Researcher: The target is TDRD12, a putative ATP-dependent RNA helicase from Bombyx mori, possibly just one domain of it. The binder is an antibody Fv, with heavy (HC) and light (LC) chains each numbered sequentially.

Target: LSKPKICWSQNKNTVKLKILIAGIEDYKLKIEDRAVAFSANHCDVEYGFKLELYGVVDVNKSRHSNKGQYVLVTMTKLMCRNWLALT

Starting binder: VH: QVQLVQSGAEVKKPGASVKVSCKAFGYTFTGYYMHWVRQAPGQGLEWVGWIYPNSGYTKYAQKFQGRVTMTRDTSISTAYMELSRLRSDDTAVYYCARWDEDWDFGAFDIWGQGTMVTVSS VL: DIQMTQSPSSVSASVGDRVTIACRASQDISSYLNWYQQRPGKAPQLLIYAASSLQSGVPSRFSGSGSGTDFTLTINSLQPEDFATYYCQQYDSFPYTFGGGTKLEIK

Co-folded model of the target and the binder:
């Protein structure tokens, strides 16, 4: 199971995660209070990971989309403060 | 000076193919996705597809799948779009456009001048 | 695919007028929306990215607003060079799609 490259950024209210797989057709992504899980098949390679997050997110105010060059995950923090790390 | 310069206008008959070139100047060609967008006379803009020049990897709009091929030659900083089995409704100006992105916000910041492709019998 | 609906399809206005152009997305696109200007016979040019950020070199009479599904381009104090067609474009979700355009004509 291959782990795609990821990068992330934040402000006080949000955490954004880029999953760096270009041209993906389909994927599964689950956002939980303190975790995010990803899986996909792309070009005959199985990709996946699960991250346990540093802080708690509001699942109902979190979203994701396929932006073509990558999948973007935007998570709304439950507490408006900077995290020291992604995980 | 950053710019994209496209090949000249083409007149083709139905069933033929056309290959349009787009040469990049003034920036690192392999560092940016290149898109193709077309515009039929008097009509709006329609996305055709993209190529990432570093890898050569492409993605096409579904309506062009099987008829369009996008390639590049990194040694001369040039992207190409070939459209086959031309029909009269392929008559359009074809633009190449650079996608410039700052983390998650991007845009088509540089466009070629356009290449008119006319398909008529 | 995300459908982008622009309104109006055309508008007549005079130099000095204030004009607003609307763009509506078929689903939430956050702020992943750009505006382009296309003068007759020319390639489109980027005006606004990220819904409200002005591209370098674009006059301050242009502004963009909105997020989610409803977006507006505003042109304050129209100049002769502003008579063109304007397109919105979403990039929240692939494939990227354009609005149908709004033609701004001299009255």
């Amino acid at each position: 199971l291959s782990k795609p490259k990821i990068c992330w950024s934040q402000n006080k209210n949000t955490v954004k995660l880029k999953i760096l797989i270009a041209g993906i057709e389909d994927y599964k992504l689950k956002i939980e209070d303190r975790a995010v899980a990803f899986s996909a098949n792309h070009c005959d390679v199985e990709y996946g990971f699960k991250l346990e997050l540093y802080g708690v997110v509001d699942v109902n105010k979190s979203r994701h989309s396929n932006k073509g060059q990558y999948v973007l995950v935007t998570m709304t923090k439950l507490m408006c403060r900077n995290w020291l790390a992604l995980t | 000076q950053v710019q994209l310069v496209q090949s000249g206008a083409e007149v083709k008959k139905p069933g033929a193919s056309v290959k349009v070139s787009c040469k990049a100047f003034g920036y690192t060609f392999t560092g940016y996705y290149m898109h193709w967008v077309r515009q039929a006379p008097g009509q709006g803009l329609e996305w055709v597809g993209w190529i990432y020049p570093n890898s050569g990897y492409t993605k096409y709009a579904q309506k062009f799948q099987g008829r369009v091929t996008m390639t590049r030659d990194t040694s001369i900083s040039t992207a190409y779009m070939e459209l086959s089995r031309l029909r009269s409704d392929d008559t359009a100006v074809y633009y190449c456009a650079r996608w410039d992105e700052d983390w998650d916000f991007g845009a088509f910041d540089i466009w070629g001048q356009g290449t008119m492709v006319t398909v008529s019998s | 695919d995300i459908q982008m609906t622009q309104s109006p399809s055309s508008v007549s206005a005079s130099v000095g007028d204030r004009v607003t152009i609307a763009c509506r997305a078929s689903q939430d696109i956050s702020s992943y929306l750009n505006w382009y200007q296309q003068r007759p016979g020319k390639a489109p040019q980027l005006l606004i990215y990220a819904a409200s950020s002005l591209q370098s070199g674009v006059p301050s009479r242009f502004s963009g607003s909105g997020s989610g599904t409803d977006f507006t381009l505003t042109i304050n104090s129209l100049q002769p060079e502003d008579f063109a067609t304007y397109y919105c474009q979403q990039y929240d979700s692939f494939p990227y799609t354009f609005g149908g355009g709004t033609k701004l004509e001299i009255k």

Where is the binding site?

Modeller: It covers strands and loops around target C7 to S9, K16 to Y27 and R63 to L72. Residues labelled HC or LC are the binder's. All structures and binding effects here are computed estimates, with no experimental test behind them.

Researcher: The first trial is HC S55T, at a CDR-H2 serine with no stable target contact. What's it likely to do to binding?

Modeller: Likely enhance it, so it is kept. The threonine has no stable contact either, but HC Y57 now rests against target A22, and LC Y32 against target K67. The benefit may be indirect.

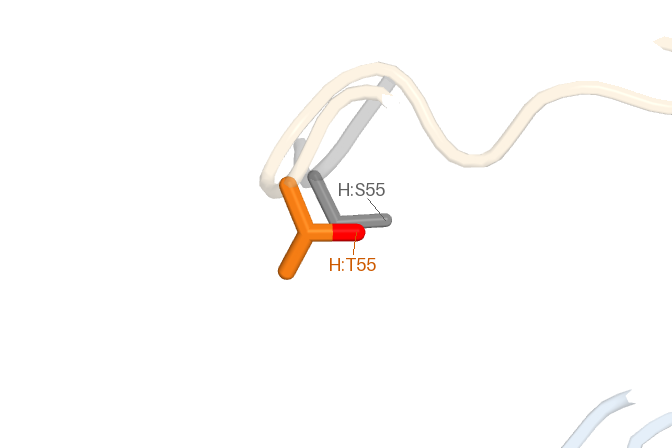
HC S55T, with the old side chain gray and the new one orange; target residues, blue in close-ups, are too distant to appear. Throughout, dashed lines are the polar contacts of just the one model drawn; the discussion ignores those that don't recur across predictions.

Researcher: HC Y52 has no lasting contact, and LC S30 only grazes target R63. Should HC Y52N/T55S with LC S30N bind worse than the best design so far?

Modeller: No, it is predicted to bind about the same and is not kept. LC N30 still only grazes that arginine, and neither new HC residue engages the target.

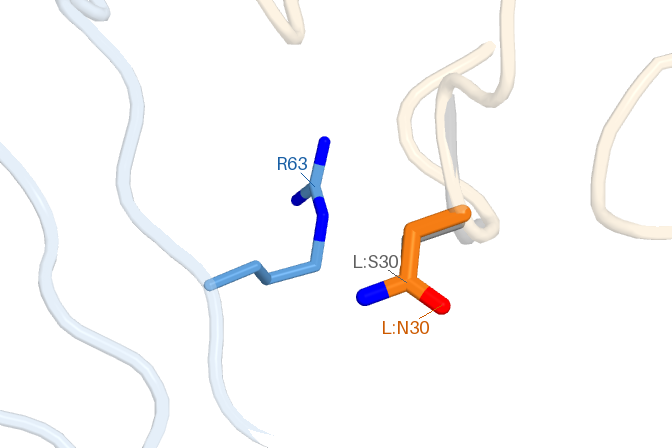
LC S30N beside target R63.

Researcher: HC G106, in CDR-H3, has no regular partner on the target. How does HC Y52N/T55S/G106E alter the interaction?

Modeller: Its predicted strength is about unchanged, so the best design so far stands. HC E106 forms a salt bridge with target K67, and hydrogen-bonds and packs with target Y70. Among other shifts, HC E101 loses its hydrogen bond to target Y70, and HC W103 its bond to target K18. Gains and losses may cancel.

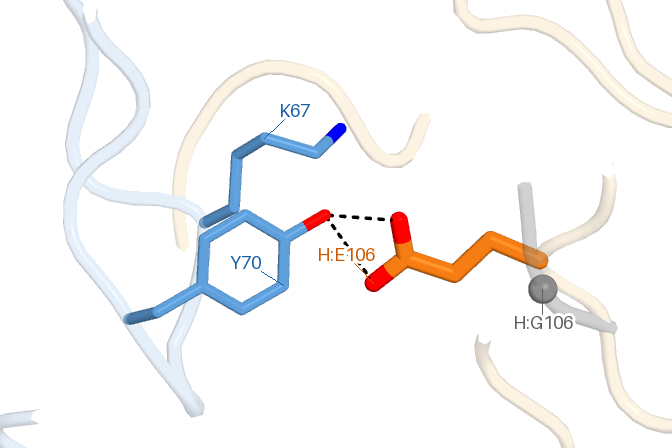
HC G106E with target K67 and Y70.

Researcher: HC F105 also lacks a stable contact. Is HC Y52N/T55S/F105L expected to raise or reduce affinity?

Modeller: Expected to do neither, and it is set aside. HC Y57 picks up target G23, but the leucine stays unengaged, which may be why it is tolerated.

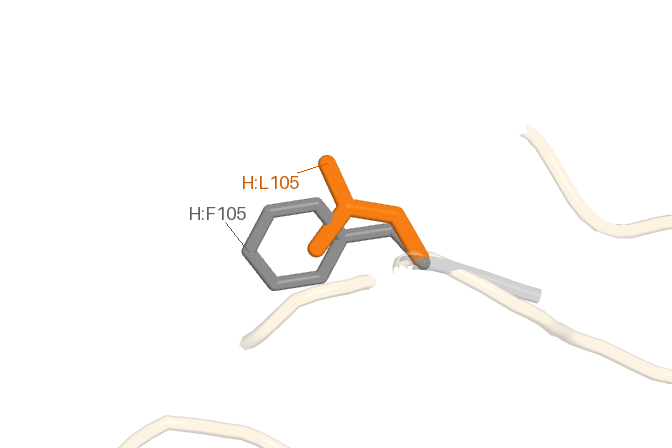
HC F105L, with no target residue near enough to draw.

Researcher: LC S31 makes no consistent contact. What's HC Y52N/T55S with LC S31D likely to do to binding?

Modeller: Likely nothing, so HC S55T remains the only mutation carried forward. HC Y57 again reaches target G23, while the new aspartate finds no target partner for its charge.

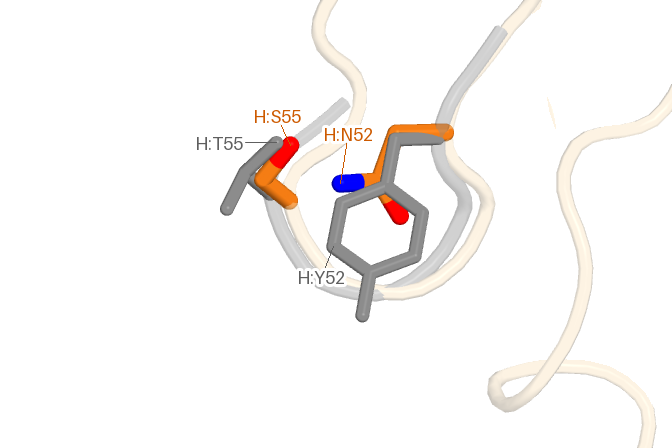
HC Y52N/T55S, with no target residue close enough to show.

Researcher: HC Y33, in CDR-H1, lies against target Q69. Should HC Y33F/Y52N/T55S bind worse than the best design so far?

Modeller: Yes, it is predicted to bind worse and is dropped. HC F33 touches target A22 and Q69, while HC Y57 loses its contact with that alanine. The other two mutations also appear in the neutral trials, so suspicion falls on the phenylalanine, though it is not isolated.

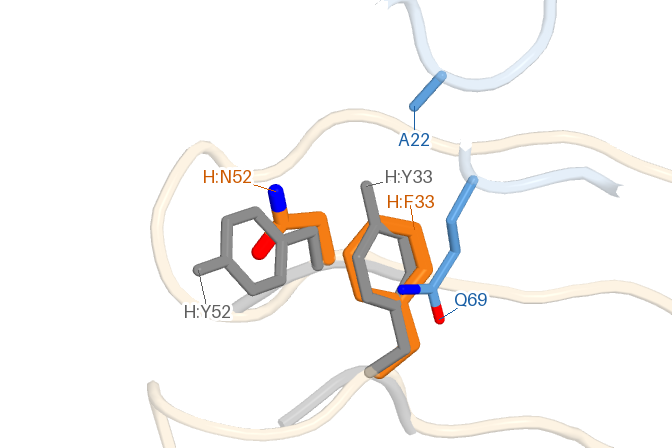
HC Y33F/Y52N with target A22 and Q69.

Researcher: LC S93, in CDR-L3, just brushes target S65 and N66, and HC I110 has no stable contact. How does HC Y52N/I110V with LC S93W alter the interaction?

Modeller: It is slightly enhanced in the prediction, and all three mutations carry forward. LC W93 packs against target Y27, S65 and N66, while the new HC residues stay unengaged. The broad ring plausibly covers surface that serine cannot, but the credit belongs to the set.

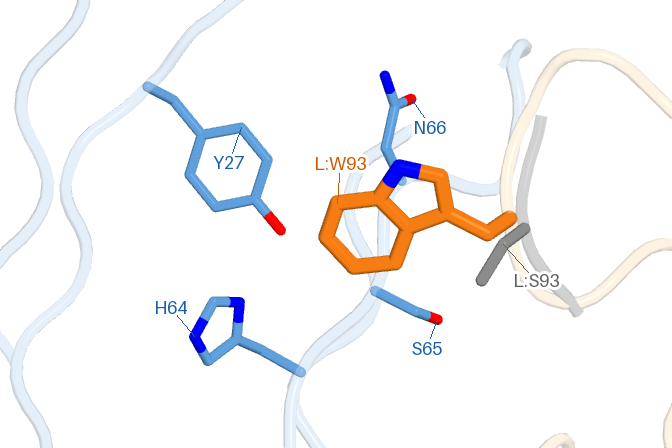
LC S93W with target Y27, H64, S65 and N66.

Researcher: HC Y33 and HC Y57 rest on target Q69 and A22, and LC S30 grazes target R63. HC K59 hydrogen-bonds to the backbone of target G23 and forms a salt bridge with target E25. Is HC Y33S/Y57V/K59D with LC S30Y expected to raise or reduce affinity?

Modeller: Expected to reduce it greatly, so it is discarded. The antibody takes a different pose: HC D59 pairs with target K61, HC V57 meets target N60, HC S33 brushes target R63, and LC Y30 lies on target K12. Removing two rings and reversing the charge facing target E25 probably undermines the original fit.

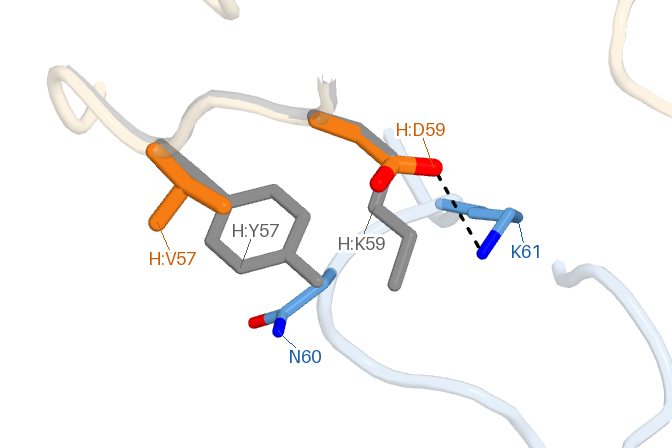
HC K59D/Y57V with target N60 and K61, the old binder overlaid on the new pose.

Researcher: What's HC V110I with LC W93S likely to do to binding? The valine is unengaged, and the tryptophan covers target Y27, S65 and N66.

Modeller: Likely diminish it, so neither reversion is kept. LC S93 loses target Y27 and only skims the other two. Lost packing is the likelier cause, although an indirect effect of HC I110 is possible.

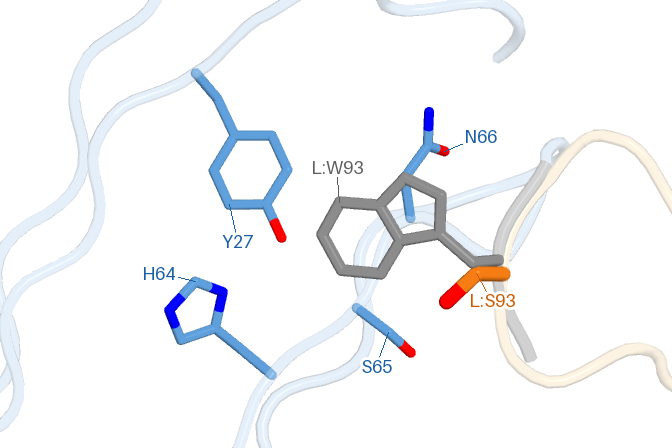
LC W93S with target Y27, H64, S65 and N66.

Researcher: Take those reversions and also change HC T55, which has no lasting contact. Should HC T55E/V110I with LC W93S bind worse than the best design so far?

Modeller: No, predicted binding is about the same, and nothing is adopted. The tryptophan's packing goes again, but LC D28 gains a salt bridge with target R63. Comparison with the previous trial suggests that HC E55 compensates, despite having no stable contact itself.

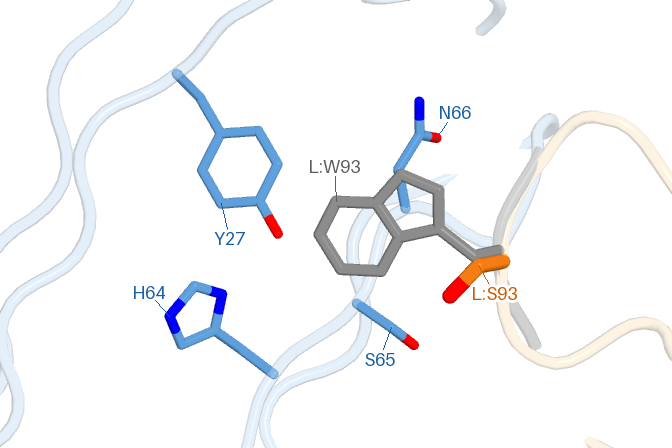
LC W93S near target Y27, H64, S65 and N66.

Researcher: LC Y32 lies against target K67 and L72, while HC Y33 and HC Y57 still touch target Q69 and A22. How does HC Y33Q/Y57Q with LC Y32Q alter the interaction?

Modeller: The modelled interaction is greatly diminished, and the set is dropped. HC Q33 still touches target Q69, HC Q57 hydrogen-bonds to the backbone of target A22, and LC Q32 to target K67. HC K59 loses its hold on target G23. Flexible polar side chains seem poor substitutes for these rings, even with new hydrogen bonds.

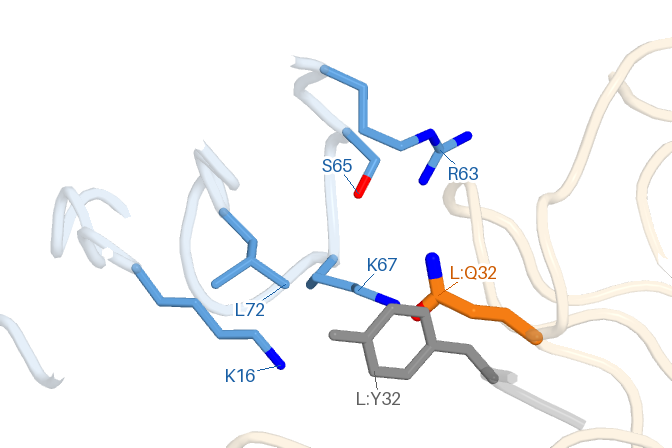
LC Y32Q among target K16, R63, S65, K67 and L72.

Researcher: Is HC T55Y/V110I with LC W93S expected to raise or reduce affinity? Of the old residues, only the tryptophan engages the target, at Y27, S65 and N66.

Modeller: Expected to reduce it greatly, so it is not kept. HC Y55 finds no stable contact and LC S93 only skims the surface. HC Y57 loses its packing with target A22, and HC K59 its packing with target E25. The same reversions fare better with threonine or glutamate at HC 55, so the bulky ring may disturb CDR-H2.

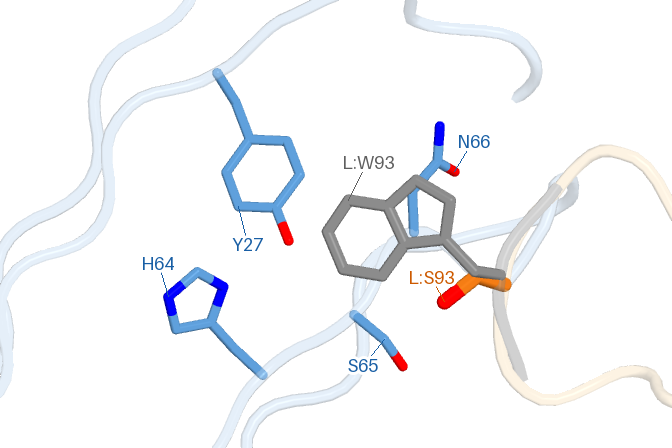
LC W93S beside target Y27, H64, S65 and N66.

Researcher: What's HC Y33W/T55E/D100S with LC A51S likely to do to binding? Here only HC Y33 has a regular partner, target Q69.

Modeller: Likely enhance it, and this becomes the best design so far. HC W33 spans target A22 and Q69, the other new residues stay unengaged, and HC K59 loses packing with target E25 but keeps the salt bridge. The larger ring may help, as may HC E55. Yet phenylalanine reaches the same pair in a design that fares worse, so contacts alone don't explain the gain.

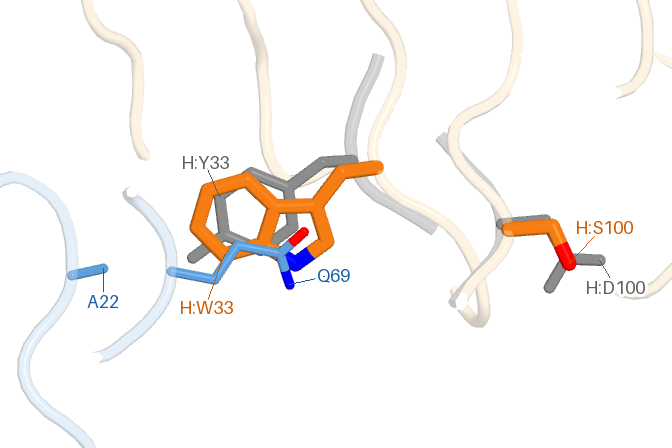
HC Y33W/D100S with target A22 and Q69.

Researcher: LC W93 still covers target Y27, S65 and N66. Should LC W93L bind worse than the best design so far?

Modeller: No, it is predicted to bind about the same, and the tryptophan stays. LC L93 packs only against target N66. Elsewhere, the changes include new packing with target G23 and K16 and a lost hydrogen bond to target R63. A smaller hydrophobic side chain apparently suffices without reaching target Y27.

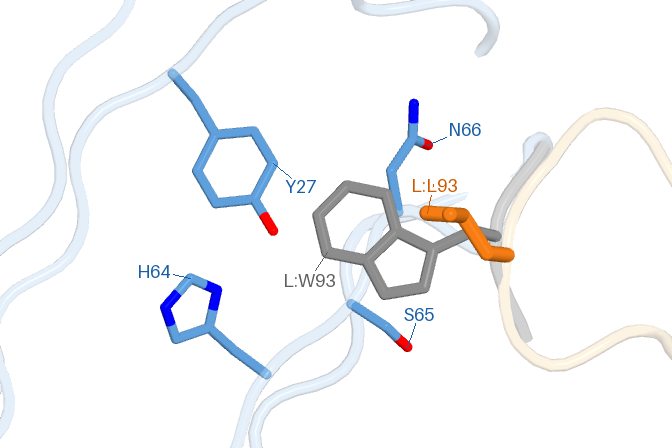
LC W93L with target Y27, H64, S65 and N66.

Researcher: Which design is best overall?

Modeller: The one carrying HC Y33W/Y52N/S55E/D100S/I110V and LC A51S/S93W. It is predicted to bind far better than the start, with a confidently modelled interface.

Its sequence: VH: QVQLVQSGAEVKKPGASVKVSCKAFGYTFTGYWMHWVRQAPGQGLEWVGWINPNEGYTKYAQKFQGRVTMTRDTSISTAYMELSRLRSDDTAVYYCARWSEDWDFGAFDVWGQGTMVTVSS VL: DIQMTQSPSSVSASVGDRVTIACRASQDISSYLNWYQQRPGKAPQLLIYASSSLQSGVPSRFSGSGSGTDFTLTINSLQPEDFATYYCQQYDWFPYTFGGGTKLEIK

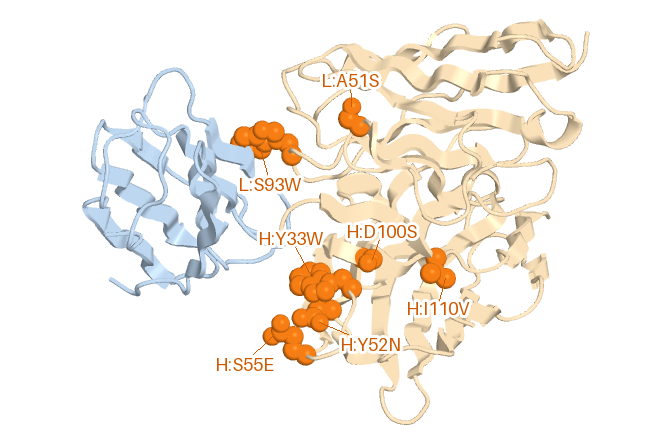
The final complex, with the target pale blue, the binder pale orange and side chains that differ from the start as orange spheres.

Researcher: What does this target want from a binder?

Modeller: The predictions favor aromatic packing flanked by complementary charges. HC W103 lies across target C7 to S9, K16 and K18, and HC E101 hydrogen-bonds to target Y70. HC W50 covers target G68 and Q69, while LC Y91, F94 and Y96 make backbone-mediated hydrogen bonds with target N66 and K67. HC D104 pairs with target K16, and LC D92 with target R63. No trial varies these binder residues, so their importance is inferred from contacts.

Among the varied positions, the predictions favor tryptophan or tyrosine at HC 33, tyrosines at HC 57 and LC 32, and lysine at HC 59 facing target E25. They also favor tryptophan or leucine at LC 93, and threonine or glutamate at HC 55, which matters without a stable contact. They argue against tyrosine at HC 55 and, on evidence from combined mutations, against phenylalanine at HC 33, serine at LC 93, an acid at HC 59, and trading the interface rings for small or polar side chains.